User: How does this 90-residue minibinder sit on bacterial peptidyl-tRNA hydrolase?

Target: MKQVIVVNEALQLPRGKLAAQVAHAAVAALLWAEEDELNRWLDEGMPKIVLRVGSEAELLEIHAKAKAKDLPTDLIRDAGRTVVEAGTLTCVGIGPADDEAINSVTGHLSLLR

Starting design: SLAEKLRGLARVIRRAAIAYRAALEIAAAILSAGEQDEEELERNTRTFLEDLEGVQRAMIDMVKDFMRRNGLGAGPNEELDAAILSLIKQ

Modelled complex:
């Protein structure tokens, strides 16, 4: 079991903003988790991974793939503070779910630097 | 029944508390990563805490939405909001 957050690195969000957007994605995706998978993920120590993509289009593609596999997922859009326009897609949360299912959607992505 | 609705509320609050704890763990890893001087750390921490209020608001609203759908009374109420947040932070 693991949870993945995929970030659009091209936005170059300040670290504080990035942390908050990633936190939001983690919460939003987890709310869709199956109860027994949530409990297994907790028992495994809540494994979490942050990955990166280079564009909004890639975020949308990853989200669509996760939805097609019925994985817990949600898109996060920024409220429009100082760095990016309101409604800008910043990240996607996926899981918690089985490792193999998560890897089928995100296994080709690079870790956030 | 009322008992069933209250058990459902407990489950929603438990899920929110799990989500919050997991979110704080990953946020801490991001905030502590890489080189930053004292002023950068303070700015990043302040920005994070300001935006975290929005995440906390979203979680409170989710719990109140469940309460509203189930007739448990979820209008504007600062004391209720604080109580929900306190339970989520447990």
């Amino acid at each position: 079991m693991k949870q993945v957050i995929v970030v659009n690195e091209a936005l170059q969000l300040p670290r504080g903003k990035l942390a908050a957007q990633v936190a939001h994605a983690a919460v939003a995706a987890l709310l869709w988790a199956e109860e027994d998978e949530l409990n297994r993920w907790l028992d495994e120590g809540m494994p979490k991974i942050v990955l990166r993509v280079g564009s909004e289009a890639e975020l949308l593609e990853i989200h669509a793939k996760a939805k097609a596999k019925d994985l817990p997922t949600d898109l996060i859009r920024d409220a429009g503070r100082t760095v990016v326009e309101a409604g800008t897609l910043t990240c996607v949360g996926i899981g918690p779910a089985d490792d193999e299912a998560i890897n089928s959607v995100t296994g080709h992505l690079s870790l956030l630097r | 029944s009322l008992a069933e609705k209250l058990r459902g509320l407990a489950r929603v609050i438990r899920r929110a508390a799990i989500a919050y704890r997991a979110a704080l763990e990953i946020a801490a890893a991001i905030l502590s990563a890489g080189e930053q001087d004292e002023e950068e750390l303070e700015r990043n921490t302040r920005t994070f805490l300001e935006d975290l209020e929005g995440v906390q608001r979203a979680m409170i609203d989710m719990v109140k939405d469940f309460m509203r759908r189930n007739g448990l009374g979820a209008g504007p109420n600062e004391e209720l909001d604080a109580a929900i947040l306190s339970l989520i932070k447990q």

Expert: Two binder helices lie across a largely helical patch of the target. They cover a nonpolar stretch that includes target Ala19, Ala23, Val27 and Leu31, and form salt bridges to target Lys17, Glu35 and Lys48. The structures are modelled, and every binding outcome is a prediction drawn from them, with nothing measured. Each variant is compared with the parent sequence, meaning the best design up to that point.

User: What does p.Ile30Ala do in the binder's first helix?

Expert: Predicted affinity falls sharply. Ile30 nestles against target Leu18, Ala19 and Val22, and alanine probably leaves that hydrophobic patch unfilled. The variant has no reliable modelled placement, so its contacts are unknown.

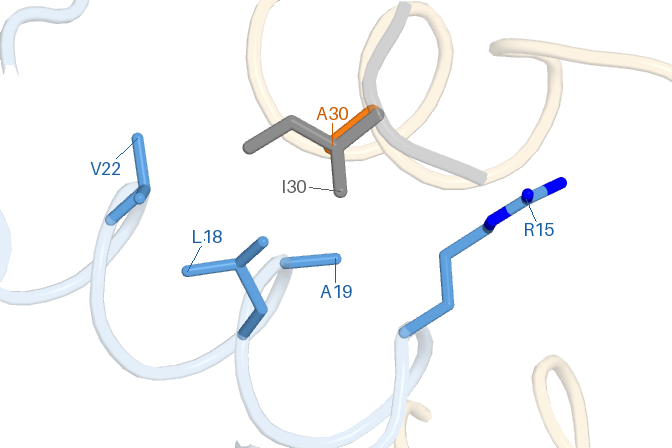
Binder p.Ile30Ala near target Leu18, Ala19 and Val22, with the old side chain gray, the new one orange and target residues blue. Each close-up shows one of several predicted models, with close polar atoms joined by dashes; the discussion ignores those that don't recur across predictions.

User: What about p.Ala23Trp in the same helix?

Expert: It ranks far lower. Binder Ala23 faces the target's own Ala23. Tryptophan also reaches target Val27, but binder Ile26 loses target Val50, suggesting that the bulky ring disturbs a close fit.

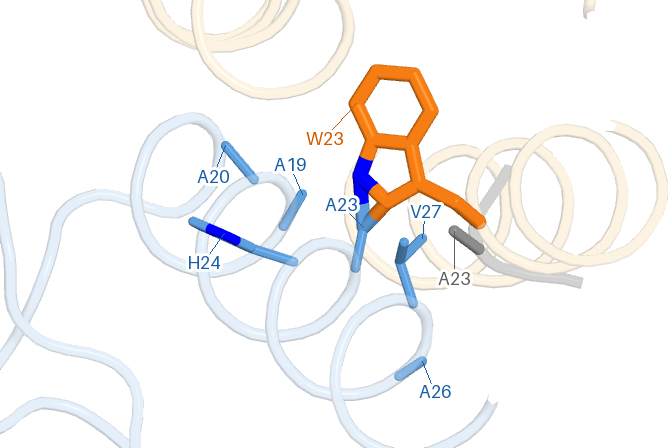
Binder p.Ala23Trp beside target Ala23 and Val27.

User: And p.Thr47Leu, in the second helix?

Expert: Predicted affinity is about unchanged. Threonine touches target Gly16 and Lys17, while leucine touches Pro14 and Gly16, apparently an even trade. The parent sequence keeps threonine.

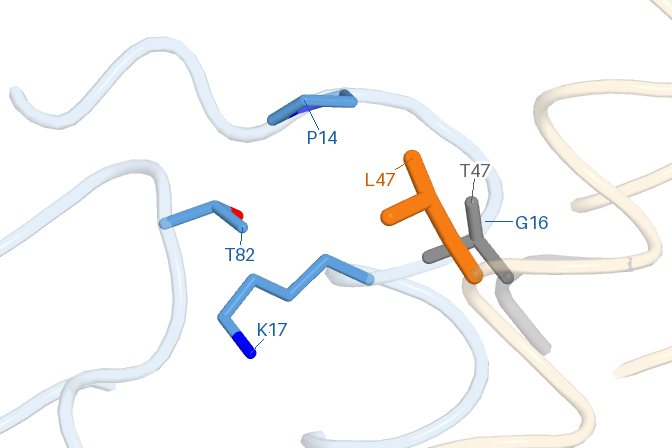
Binder p.Thr47Leu near target Pro14, Gly16 and Lys17.

User: How does p.Arg14Tyr fare?

Expert: It is predicted to bind worse. From the first helix, Arg14 makes a salt bridge with target Glu35 and a hydrogen bond to target Asn39. Tyrosine has no positive charge and finds no lasting partner, which likely explains the drop.

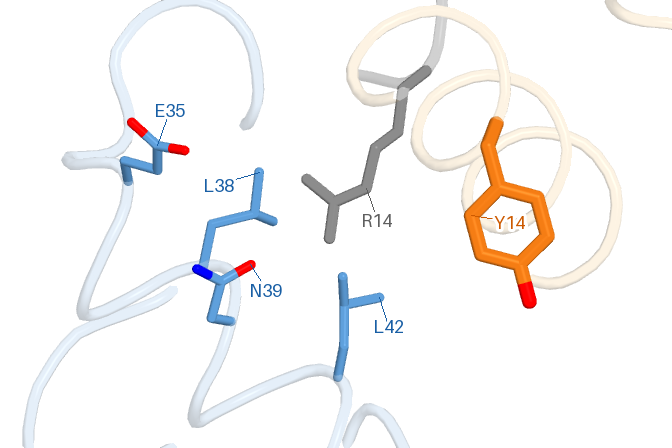
Binder p.Arg14Tyr with target Glu35 and Asn39.

User: What happens with p.Ala19Tyr, p.Ala22Trp, p.Gly34Glu and p.Phe48Asn together?

Expert: This variant ranks far lower, and it cannot be placed on the target with confidence. In the parent sequence, Ala19 meets target Val27 and Leu30, Ala22 meets target Trp41, and loop residue Gly34 grazes target Arg15. Binder Phe48 covers target Gly16, Ala19 and Ala20. Crowding at the alanines and loss of the phenyl ring are both plausible causes, but no single mutation can be blamed.

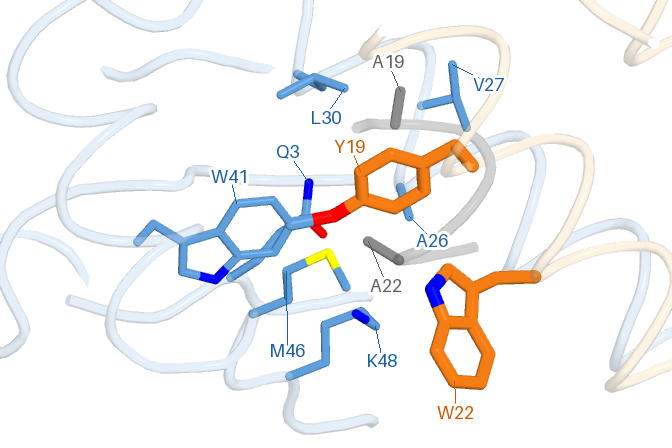
Binder p.Ala19Tyr and p.Ala22Trp near target Val27, Leu30 and Trp41.

User: And p.Ala23Phe?

Expert: Predicted affinity falls steeply. Alanine's close approach to target Ala23 gives way to a complex too uncertain to interpret. Together with the tryptophan variant, this suggests there is no room here for a large ring.

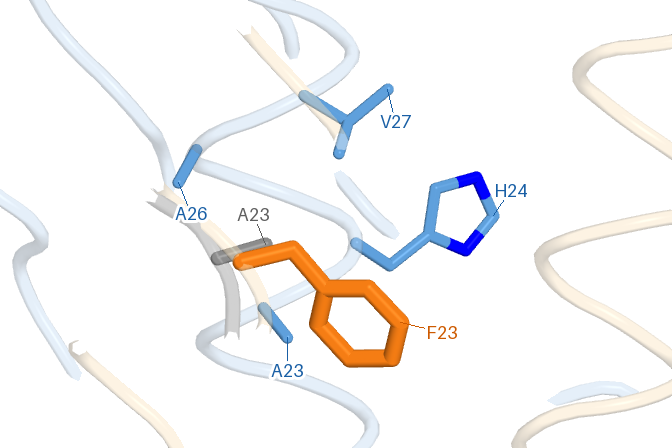
Binder p.Ala23Phe beside target Ala23, His24 and Val27.

User: What does p.Ala19Leu do alone?

Expert: It ranks lower. Leucine keeps target Leu30 but exchanges target Val27 for Leu38. Nearby hydrogen bonds disappear: from binder Arg14 to target Asn39, and from binder Arg15 to the backbone of target Leu30 and Ala33. The larger side chain may nudge this part of the first helix out of position.

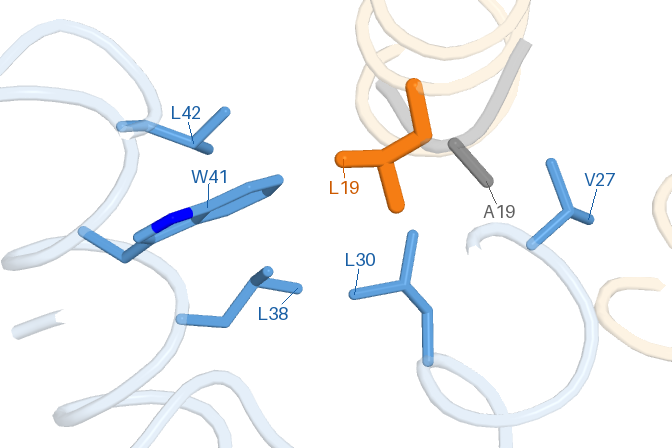
Binder p.Ala19Leu among target Val27, Leu30 and Leu38.

User: How about p.Asp51His in the second helix?

Expert: The ranking holds about level. Aspartate's salt bridge with target Lys17 becomes a hydrogen bond from histidine, and both residues rest against target Lys17 and Ala20. A negative charge seems dispensable here. The starting design remains the parent sequence.

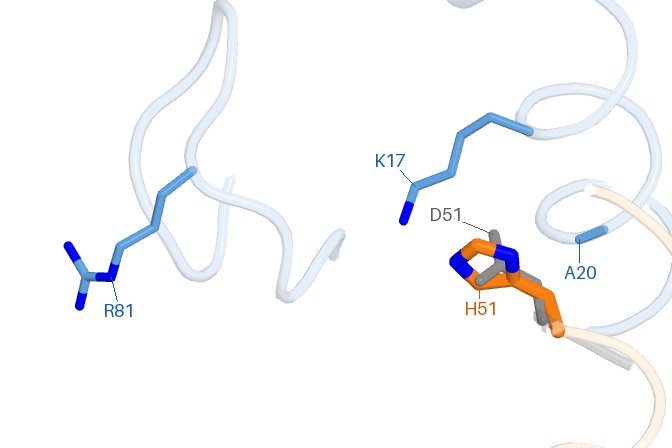
Binder p.Asp51His with target Lys17 and Ala20.

User: What does p.Ala58His do, further along that helix?

Expert: Predicted affinity rises. Alanine has no consistent contact with the target, whereas histidine hydrogen-bonds to target His24 and lies against both it and Ala28. Binder Val55 also gains target Val27. The longer, polar side chain appears to engage surface that alanine cannot reach, and it joins the parent sequence.

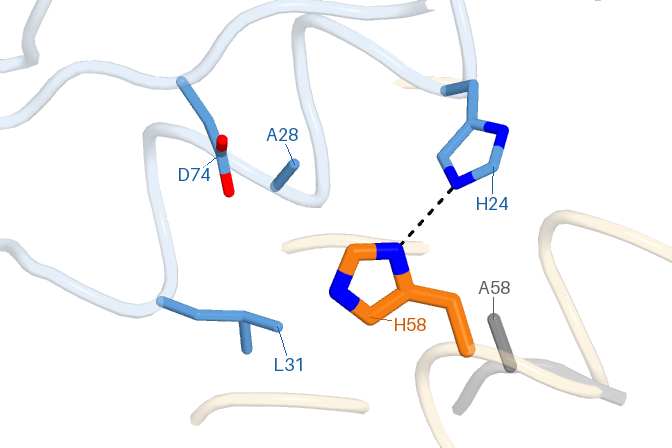
Binder p.Ala58His near target His24 and Ala28.

User: And p.Met62Tyr, one turn on?

Expert: This variant is predicted to bind better and becomes the parent sequence. Both side chains lean on target Leu31, so the contacts alone do not explain the gain. A rigid ring may cover the leucine better than flexible methionine does.

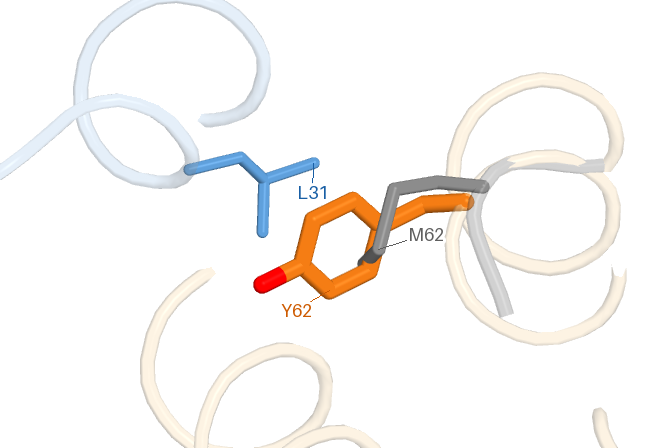
Binder p.Met62Tyr beside target Leu31.

User: What comes of p.His58Arg?

Expert: It ranks lower, so histidine stays. Arginine retains the hydrogen bond to target His24 and the packing with His24 and Ala28. It even adds a salt bridge to target Asp74, while binder Ile26 gains target Val50. These contacts do not account for the loss, though confining a long, charged side chain may carry a cost.

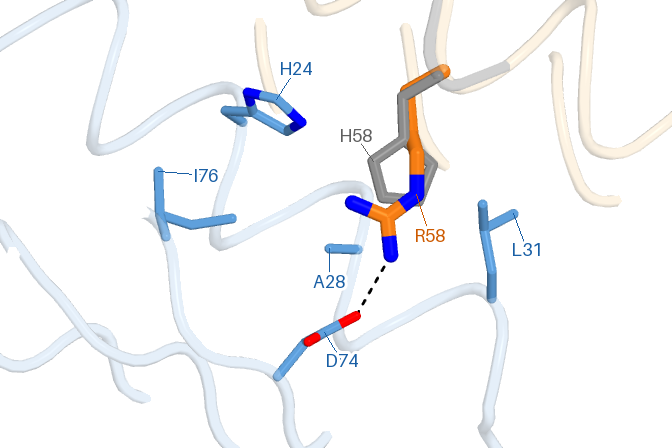
Binder p.His58Arg with target His24, Ala28 and Asp74.

User: How does p.Val55Ile compare?

Expert: Predicted affinity hardly moves, and the parent sequence stands. This second-helix valine touches target His24 and Val27, and isoleucine extends to target Ala23 as well. Gains elsewhere, such as binder Arg21 meeting target Met46, may be offset as binder Ala27 loses target Ala19 and binder Phe48 loses target Gly16.

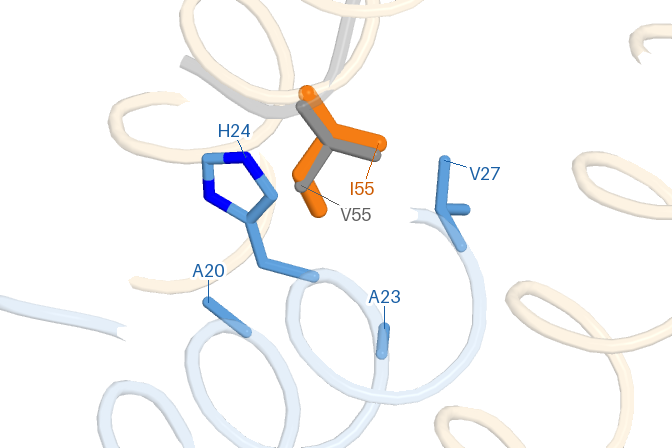
Binder p.Val55Ile near target Ala23, His24 and Val27.

User: What about combining p.Ala27Gly, p.Glu53Pro, p.Val55Ile and p.Met59Leu?

Expert: The combination ranks higher, and all four mutations are carried forward. Leu59 keeps methionine's contact with target Val27 and adds target Leu31, while Ile55 meets target Ala23 and His24. Gly27 only brushes target Ala19, where alanine sits against it, and Pro53 gives up glutamate's faint touch on target Arg81. Elsewhere, binder Ile18 gains target Leu38, and binder Ala22 loses target Trp41. Better hydrophobic fit may be responsible, but no mutation can take sole credit, and p.Val55Ile alone is neutral.

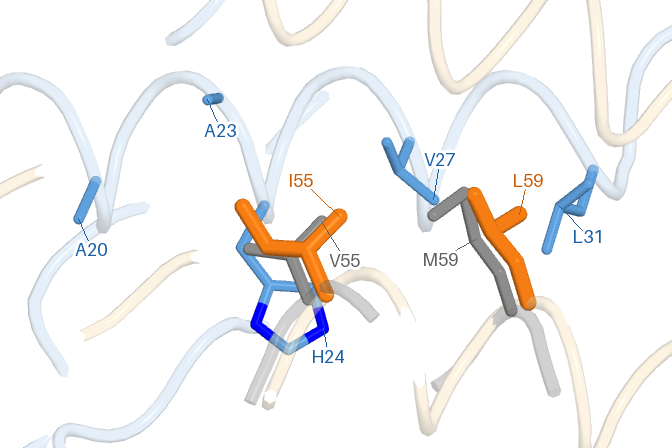
Binder p.Val55Ile and p.Met59Leu along target Ala23, His24, Val27 and Leu31.

User: What is the effect of p.Asn44Leu?

Expert: It is predicted to bind about equally well and is not kept. Leucine stays against target Arg15 and Gly16, but its side chain cannot make asparagine's hydrogen bond to the Gly16 backbone. New contact between binder Ile30 and target Arg15 may compensate.

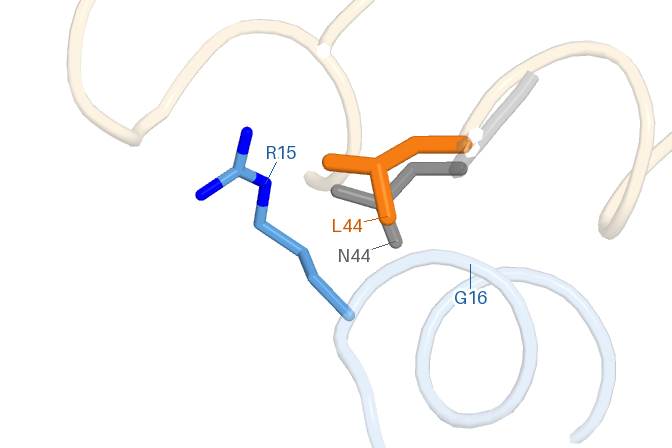
Binder p.Asn44Leu beside target Arg15 and Gly16.

User: And p.Asp51Glu?

Expert: There is little change in predicted affinity, so aspartate remains. The longer acid preserves the salt bridge to target Lys17 and the contact with target Ala20. As with histidine, the position seems tolerant of different polar partners for the lysine.

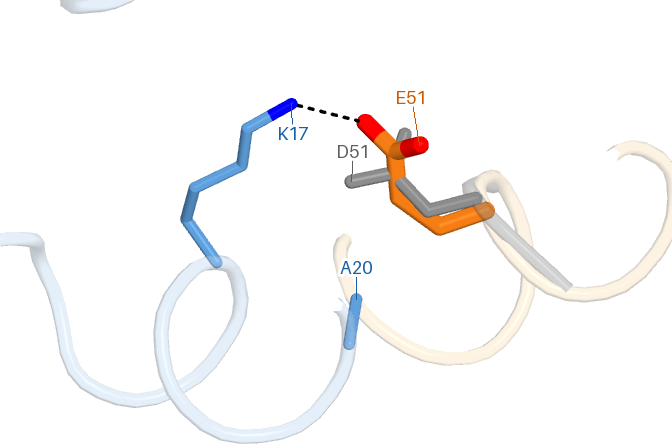
Binder p.Asp51Glu with target Lys17 and Ala20.

User: How do p.Ala3Glu, p.Ala17Lys, p.Gln36Glu and p.Thr47Ile do together?

Expert: They rank about even with the parent sequence, which is retained. Binder positions 3 and 17 make no persistent target contact before or after, and loop position 36 loses only a glancing touch on target Arg15. Ile47 meets target Gly16 and Lys17 just as threonine does. Target Arg15 loses hydrogen bonds with the backbone of binder Ile30 and Ala33, while its own backbone gains one from binder Asn44.

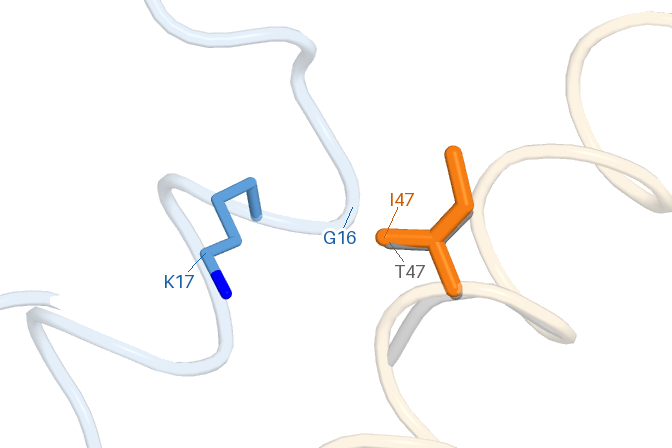
Binder p.Thr47Ile near target Gly16 and Lys17.

User: Which design ranks highest overall?

Expert: It is the one carrying p.Ala27Gly, p.Glu53Pro, p.Val55Ile, p.Ala58His, p.Met59Leu and p.Met62Tyr. It is predicted to bind far better than the starting design, with a confidently modelled interface.

Its sequence is: SLAEKLRGLARVIRRAAIAYRAALEIGAAILSAGEQDEEELERNTRTFLEDLPGIQRHLIDYVKDFMRRNGLGAGPNEELDAAILSLIKQ

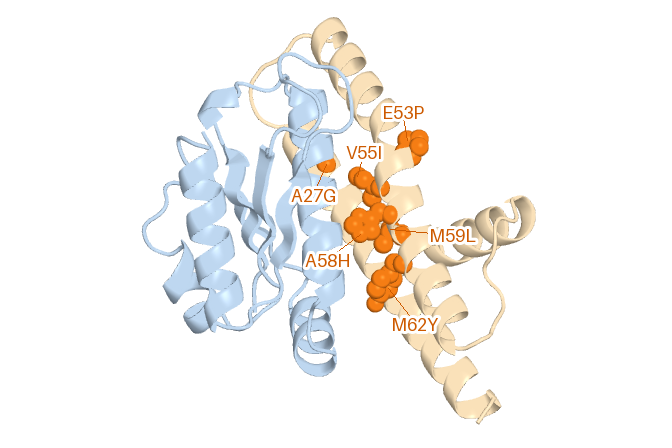
The whole complex, with the target pale blue, the binder pale orange and side chains that differ from the start as orange spheres.

User: What does this target want from a binder?

Expert: On the binder's first helix, the predictions favor a substantial hydrophobic side chain, Ile30, against target Leu18, Ala19 and Val22. They favor small alanines at binder positions 19 and 23, where the fit appears tight, and Arg14 paired with target Glu35 and Asn39.

On the second helix, they favor His58 hydrogen-bonding to target His24 and Tyr62 over target Leu31. Binder Ile55 and Leu59 line the same nonpolar stretch, though their support comes only as part of a group. Binder positions 44, 47 and 51 tolerate the substitutions seen here without a predicted gain.

The predictions argue against large rings at binder position 23, added bulk at 19, trimming Ile30 to alanine and exchanging Arg14 for tyrosine. They also disfavor arginine at 58, where an extra salt bridge comes with lower predicted affinity.